# A minibinder interface on a Streptomyces arabinose-binding domain

Target sequence: MPDLSLSSNNFPDFYVIERVGDVDIAKIETDIDRGNATFGWSGLQLDFGETGQLQRAVAPLGFYLRIDPLDGFRVHGKFYTAIVDAAVKAEVLEESTFVLERAEIDPEQVSFHSVKFPDRFLRHRNFQLFAEPVSTPADLQDACFRIAAPLAQGR

Starting binder sequence: SIEEKQEANLYIIREIVVEEVIDIYAKKHNLSKKEKKNLSKYGDRIWIKGYKIVKKEQGGKIDYSKVFDKEFENKLVKQAAKELEKIMKEEKQ

Modelled complex:
Amino acid sequence: MPDLSLSSNNFPDFYVIERVGDVDIAKIETDIDRGNATFGWSGLQLDFGETGQLQRAVAPLGFYLRIDPLDGFRVHGKFYTAIVDAAVKAEVLEESTFVLERAEIDPEQVSFHSVKFPDRFLRHRNFQLFAEPVSTPADLQDACFRIAAPLAQGR
Amino acid sequence: SIEEKQEANLYIIREIVVEEVIDIYAKKHNLSKKEKKNLSKYGDRIWIKGYKIVKKEQGGKIDYSKVFDKEFENKLVKQAAKELEKIMKEEKQ
């Protein structure tokens, strides 16, 4: 499971960060921020076309970046491992699963295409992460991310 | 690190606050056990809204030494409860 960080292509000093359920892009200033911005890709490799989840790589563990359709498709940090109901667990897993793709606006960078909501991509808007349809050049810029080295050593 | 473990305590508070808010709402509105259990689907939304408001009121920083203080918990419960009331009002319209 490769560890990584994700910066915004159009705001390259801003990184995807999970803070007690909120998933945003933000400048990284503290050791806590570095841990909160360090994720693992659940796939074996970071290859285009691969499916996987983005999960916290620094404690607390067991949290996925999950699309919540009951909150306007906002992306949340969701504790996955404690889910007991198998049907709920499977649904949360699907809502947390992405296809790693070349970003349309910059093919050297990446986008995260939702498996559960196939018309939607991870994108930032007002520094918050959502899954939304992207069609305009501005939307496509917001959906473009750079894979970078992990900002903290995990676990 | 001590700071990373203190940050993790907020995830514990998250679970406590969400459970308390759902319990309060279910009692206030005489909900069945099934109806109360169904409210869990809003847990993440009510937490995130409440936490952001409380964090902003404290100047955008959390005093990790006070995350188990009853006053801090009560502020979170108040704000998350407002969001649950809003959600349920929208569901009835």
């Amino acid at each position: 499971m490769p560890d990584l960080s994700l910066s915004s292509n159009n705001f390259p000093d801003f990184y995807v960060i999970e803070r007690v359920g909120d998933v945003d892009i933000a400048k990284i200033e503290t050791d806590i921020d570095r841990g909160n911005a360090t994720f693992g890709w659940s796939g074996l490799q970071l290859d285009f076309g691969e499916t996987g989840q983005l999960q916290r790589a620094v404690a607390p563990l067991g949290f996925y970046l999950r699309i919540d359709p009951l909150d306007g498709f906002r992306v949340h940090g969701k504790f996955y491992t404690a889910i007991v109901d198998a049907a709920v667990k499977a649904e949360v897993l699907e809502e947390s699963t992405f296809v790693l793709e070349r970003a349309e606006i910059d093919p050297e960078q990446v986008s995260f295409h939702s498996v559960k909501f196939p018309d939607r991509f991870l994108r930032h808007r007002n520094f918050q992460l959502f899954a939304e349809p992207v069609s305009t050049p501005a939307d496509l810029q917001d959906a473009c991310f750079r894979i970078a080295a992990p900002l903290a050593q995990g676990r | 690190s001590i700071e990373e473990k203190q940050e993790a305590n907020l995830y514990i508070i998250r679970e406590i606050v969400v459970e308390e808010v759902i319990d309060i709402y279910a009692k206030k509105h005489n909900l069945s056990k099934k109806e109360k259990k169904n409210l869990s689907k809003y847990g993440d939304r009510i937490w995130i809204k409440g936490y952001k408001i409380v964090k902003k009121e404290q100047g955008g920083k959390i005093d990790y030494s006070k995350v188990f203080d009853k006053e801090f918990e009560n502020k979170l419960v108040k704000q998350a409860a407002k969001e649950l009331e809003k959600i349920m009002k929208e569901e009835k319209q």

The target was a Streptomyces alpha-L-arabinofuranosidase B arabinose-binding domain-containing protein, possibly a single domain of it. The site centred on a target loop carrying V20 and G21. Around it lay target I32, the nonpolar P60 and F63, and a largely polar surface that included D22, D71, H76 and K78. The 93-residue binder met this site with its first two helices.

Each variant was made from the best design so far, called the baseline, and compared with it. All structures and binding effects were computed rather than measured, and may be mistaken.

## Around target V20 and G21

The swap R14Q, in binder helix 1, greatly reduced predicted binding. The arginine had rested against target V20 and hydrogen-bonded to the backbone of target G77, whereas the variant could not be placed reliably on the target. Glutamine is shorter and uncharged, and either difference may have mattered.

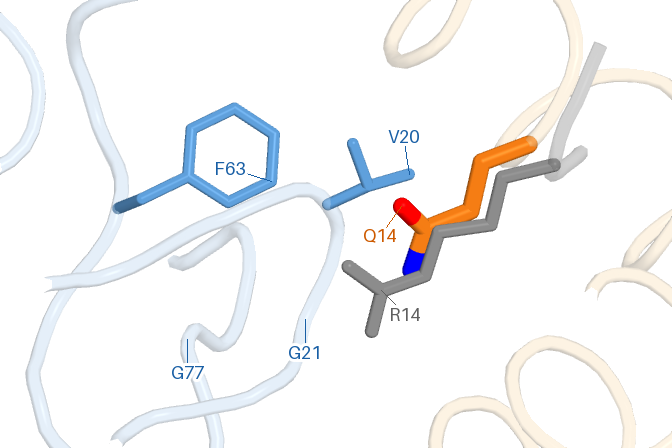
Binder swap R14Q, with the old side chain in gray, the new one in orange, and target V20, G21, F63 and G77 in blue. Throughout, dashed lines are the polar contacts of just the one model drawn; the text goes by what most predictions agree on, which may be fewer bonds.

Y51R, in helix 2, was predicted to be very harmful. The tyrosine had lain against target V20, and no dependable binding arrangement emerged with arginine. A flexible, charged side chain was probably a poor substitute for a ring covering the valine.

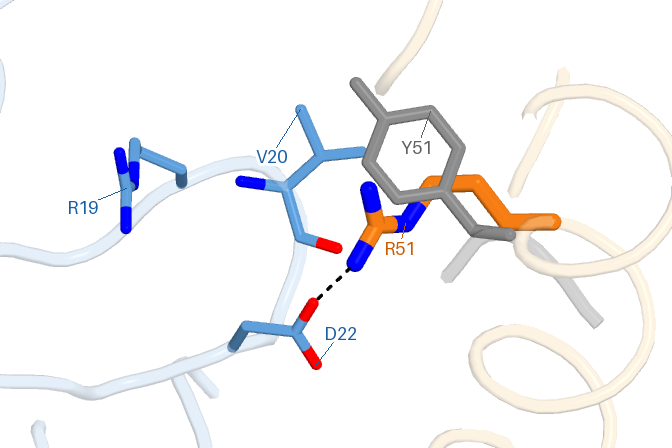
Binder swap Y51R with target R19, V20 and D22.

With L10I in helix 1, the binder was predicted to bind far more weakly. Leucine had also touched target V20, and the variant's position on the target was uncertain. Isoleucine has the same size but branches nearer the backbone, which suggested that shape mattered as well as hydrophobicity.

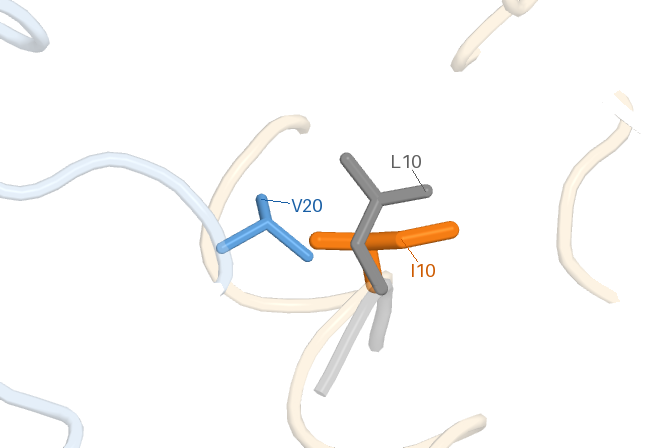
Binder swap L10I with target V20.

Predicted binding fell sharply with I48K in helix 2. Isoleucine had fitted against target G21 and H76, while lysine gave no well-defined complex. Partly burying a charge between those residues was a likely cost.

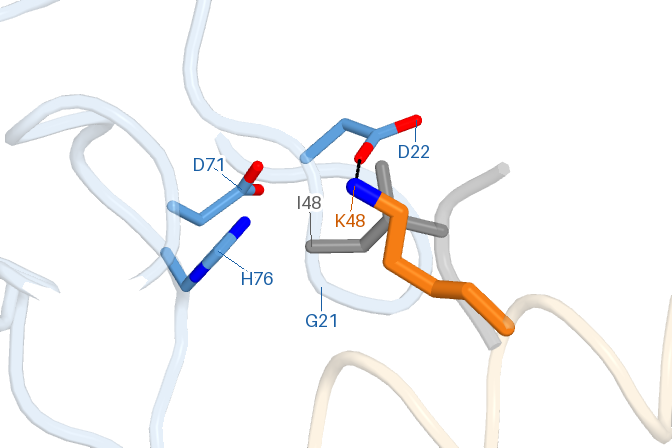
Binder swap I48K with target G21, D22, D71 and H76.

## Helix 3 and the binding face of helix 2

A81V, in helix 3, reduced predicted binding. Neither residue made a lasting contact with the target, but binder Y51 lost its contact with target V20. The bulkier valine may have shifted the binder's helices against one another.

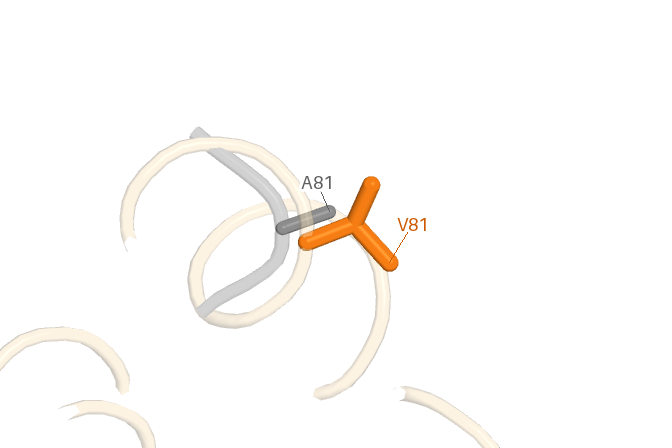
Binder swap A81V, with no target residue near enough to be drawn.

A variant combining D44A in helix 2 with Y64R in a loop was predicted to bind much more weakly. D44 had formed salt bridges with target R66 and K78 and leaned against H76, while Y64 had no consistent target contact. The variant had no reliable placement. Losing the salt bridges was a plausible cause, although the two swaps could not be separated.

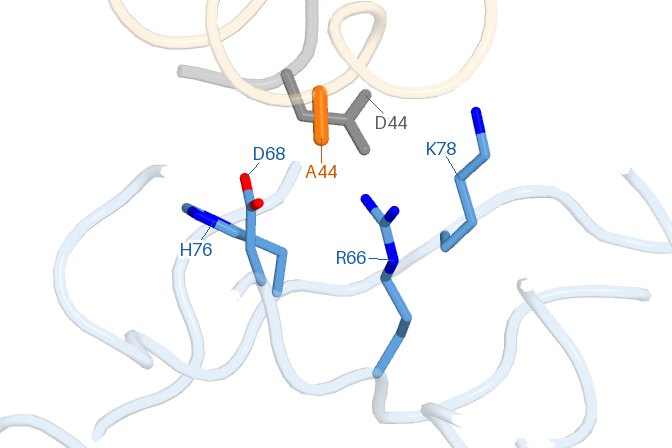
Binder swap D44A with target R66, D68, H76 and K78.

W47Y, also in helix 2, strongly reduced predicted binding. Tryptophan had both covered target V20 and hydrogen-bonded to its backbone, and with tyrosine the complex became uncertain. The smaller ring, with its hydrogen-bond donor in a different place, probably could not do both jobs.

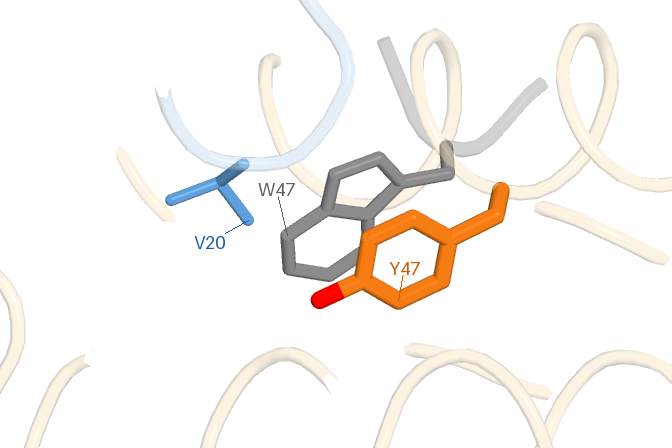
Binder swap W47Y with target V20.

## The middle of helix 1

The swap Y11R was predicted to be highly harmful. Tyrosine had nestled among target E18, V20, P60 and F63, with hydrogen bonds to E18, R56 and the V20 backbone. No trustworthy arrangement was found for arginine, which lacks the ring and may have been repelled by target R56. The starting design was still the baseline.

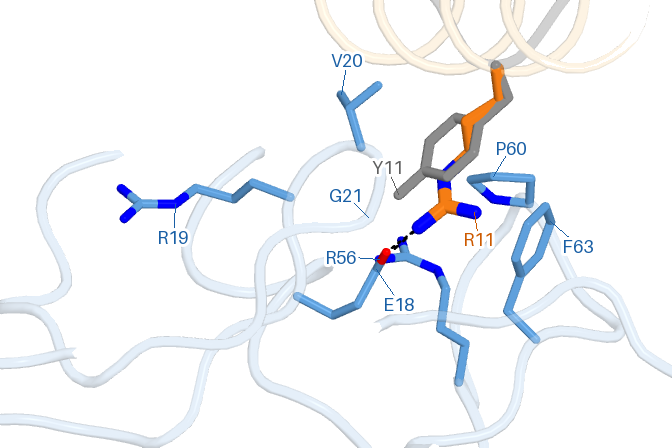
Binder swap Y11R with target E18, R19, V20, G21, R56, P60 and F63.

R14K improved predicted binding and was carried into the baseline. Lysine kept the contact with target V20 but gave up the hydrogen bond to G77. Elsewhere, binder I48 reached target D22, and binder E3 came near the like-charged target D31. The G77 bond thus appeared dispensable, and its loss alone did not explain the glutamine result. A long, positive side chain beside V20 fitted both outcomes, with the slimmer lysine perhaps letting the helices settle differently.

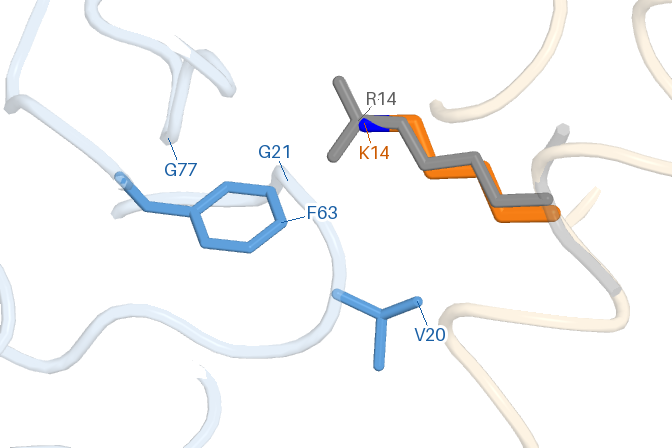
Binder swap R14K with target V20, G21, F63 and G77.

## The target's L70–K78 stretch and I32 edge

Together, R45Q in helix 2 and F68L in a loop were predicted to be helpful, and both joined the baseline. Glutamine preserved the hydrogen bond to the target L70 backbone and the contact with D71, but not the salt bridge. Binder K49 paired with target D71 instead, and binder E3 no longer sat close to target D31. Position 68 made no persistent target contact with either side chain. K49 may have made up for the lost charge pair, but neither swap could be credited alone.

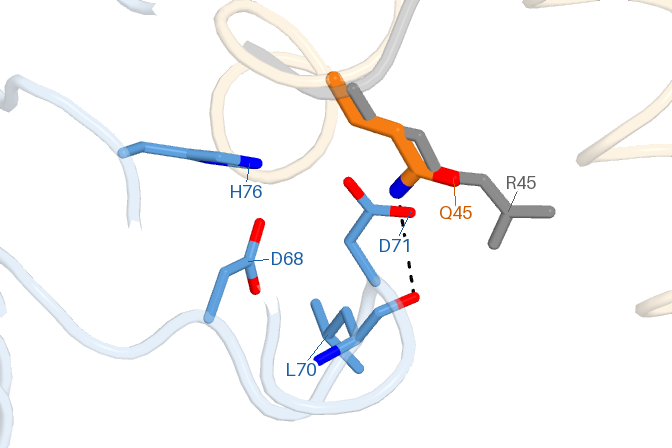
Binder swap R45Q with target D68, L70, D71 and H76.

On this baseline, D44T greatly reduced predicted binding. Threonine still touched target H76 and added G21, but the salt bridge to target K78 was gone. Binder Q45 also lost its hydrogen bond to the target L70 backbone. In line with the earlier variant containing D44A, this suggested that position 44 needed its negative charge.

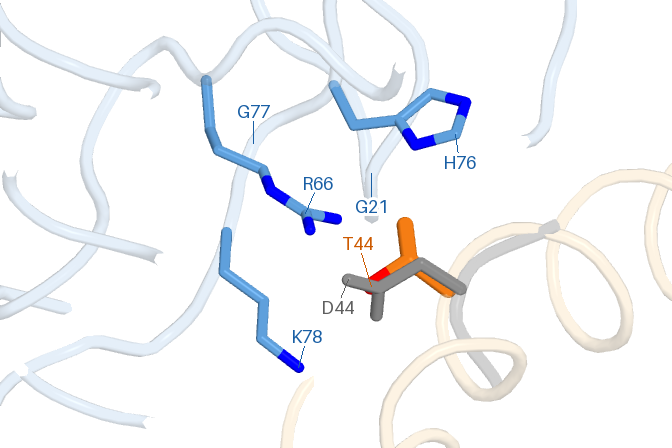
Binder swap D44T with target G21, R66, H76, G77 and K78.

The E3I variant, altered near the start of helix 1, was predicted to bind more weakly. Glutamate had only grazed target I32, whereas isoleucine made a fuller nonpolar contact with it. The contacts did not explain the loss.

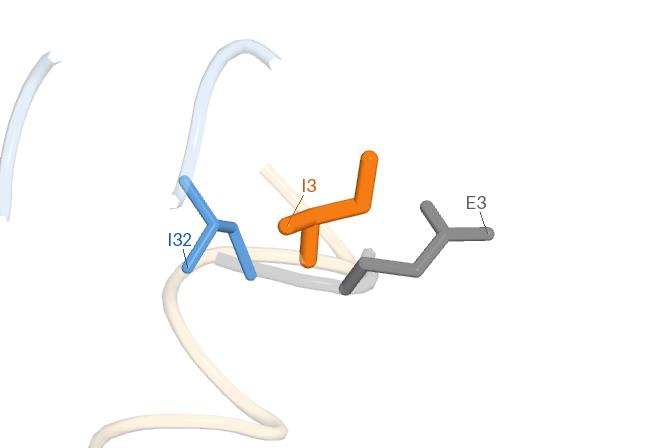
Binder swap E3I with target I32.

Pairing K14L in helix 1 with Q45M in helix 2 was predicted to be very harmful. Lysine had lain against target V20, and glutamine had touched target D71 and hydrogen-bonded to the L70 backbone. With both made nonpolar, the binder had no convincing position on the target. The lost charge, the lost side-chain donor or both could have been responsible.

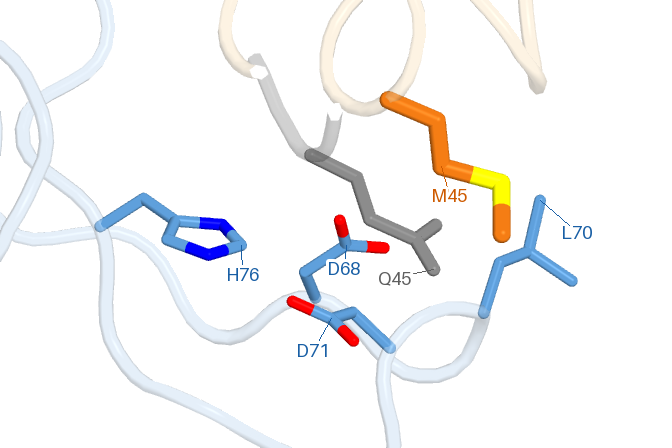
Binder swap Q45M with target D68, L70, D71 and H76.

## The target's D22 strand and the start of binder helix 1

With K52R in helix 2, the binder was predicted to bind more tightly, and this variant became the baseline. Lysine had formed a salt bridge with target D22. Arginine bridged to both D22 and D24 and lay against target Q128, although it remained near the positive target R74. Binder Y51 also regained a contact with target V20 that had lapsed in the baseline. Arginine's broad guanidinium group probably suited the neighbouring carboxylates better than a single amine did.

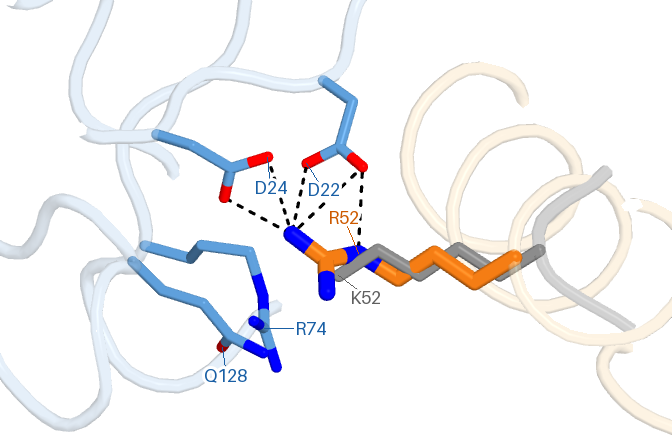
Binder swap K52R with target D22, D24, R74 and Q128.

Predicted binding was reduced by I48M, one helical turn away. Methionine kept the contacts with target D22 and H76 but exchanged G21 for R74. Together with I48K, this suggested that compact, branched isoleucine fitted beside the glycine better than a long, flexible chain.

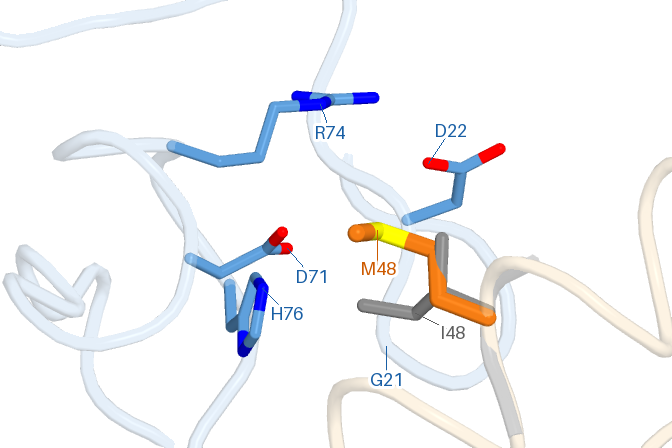
Binder swap I48M with target G21, D22, D71, R74 and H76.

E4I, in helix 1, was predicted to be harmful. Glutamate had brushed target D31 and I32, while isoleucine met target V58 instead. Binder D44 also lost its contact with target H76, so the new contact at the edge may have come at the expense of the fit along helix 2.

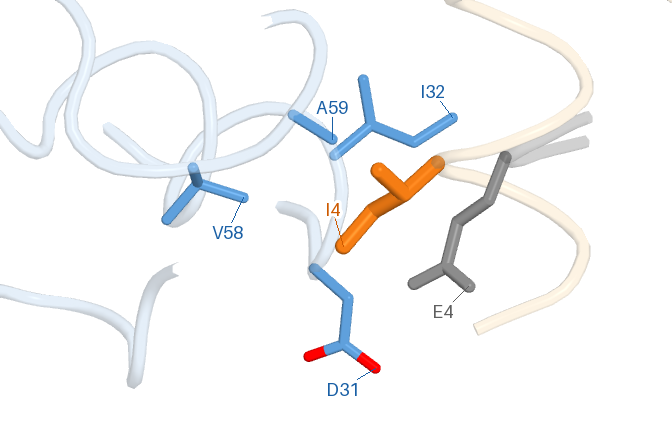
Binder swap E4I with target D31, I32, V58 and A59.

## The whole interface

The best design carried R14K, R45Q, K52R and F68L. It was predicted to bind far more tightly than the starting design, and its interface was modelled with confidence. In it, binder E7 also hydrogen-bonded to target N36, and binder Y64 touched target I32.

Final binder sequence: SIEEKQEANLYIIKEIVVEEVIDIYAKKHNLSKKEKKNLSKYGDQIWIKGYRIVKKEQGGKIDYSKVLDKEFENKLVKQAAKELEKIMKEEKQ

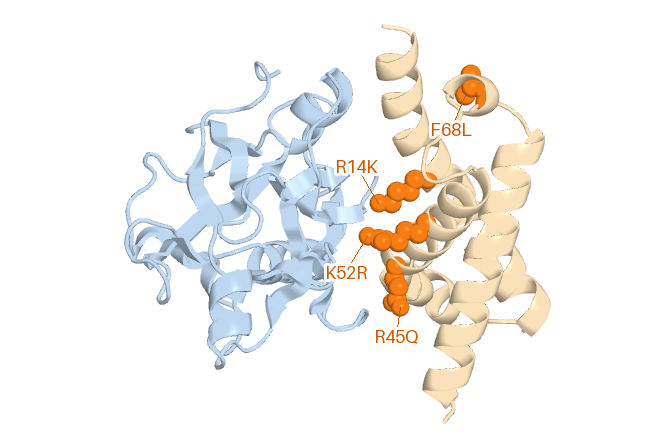
The final complex, with the target in pale blue, the binder in pale orange and the side chains that differ from the start as orange spheres.

The predictions favored a binder that enclosed target V20 with closely fitting side chains: leucine at 10, tyrosine at 11 and 51, tryptophan at 47 and lysine at 14. Binder Y11 and W47 combined that cover with hydrogen bonds, and isoleucine at 48 suited the space by target G21 and H76. Around this centre, they favored complementary polar groups: aspartate at 44 for target K78 and arginine at 52 for target D22 and D24. The preferred design also offered a hydrogen-bond donor at 45 to the target L70 backbone and lysine at 49 to target D71.

The predictions disfavored positive charges at binder positions 11, 48 and 51, the neutral replacements tried at 14 and 44, and isoleucine in place of the edge glutamates at 3 and 4. They also argued against valine at 81, away from the target, and against even conservative changes of shape at 10 and 47.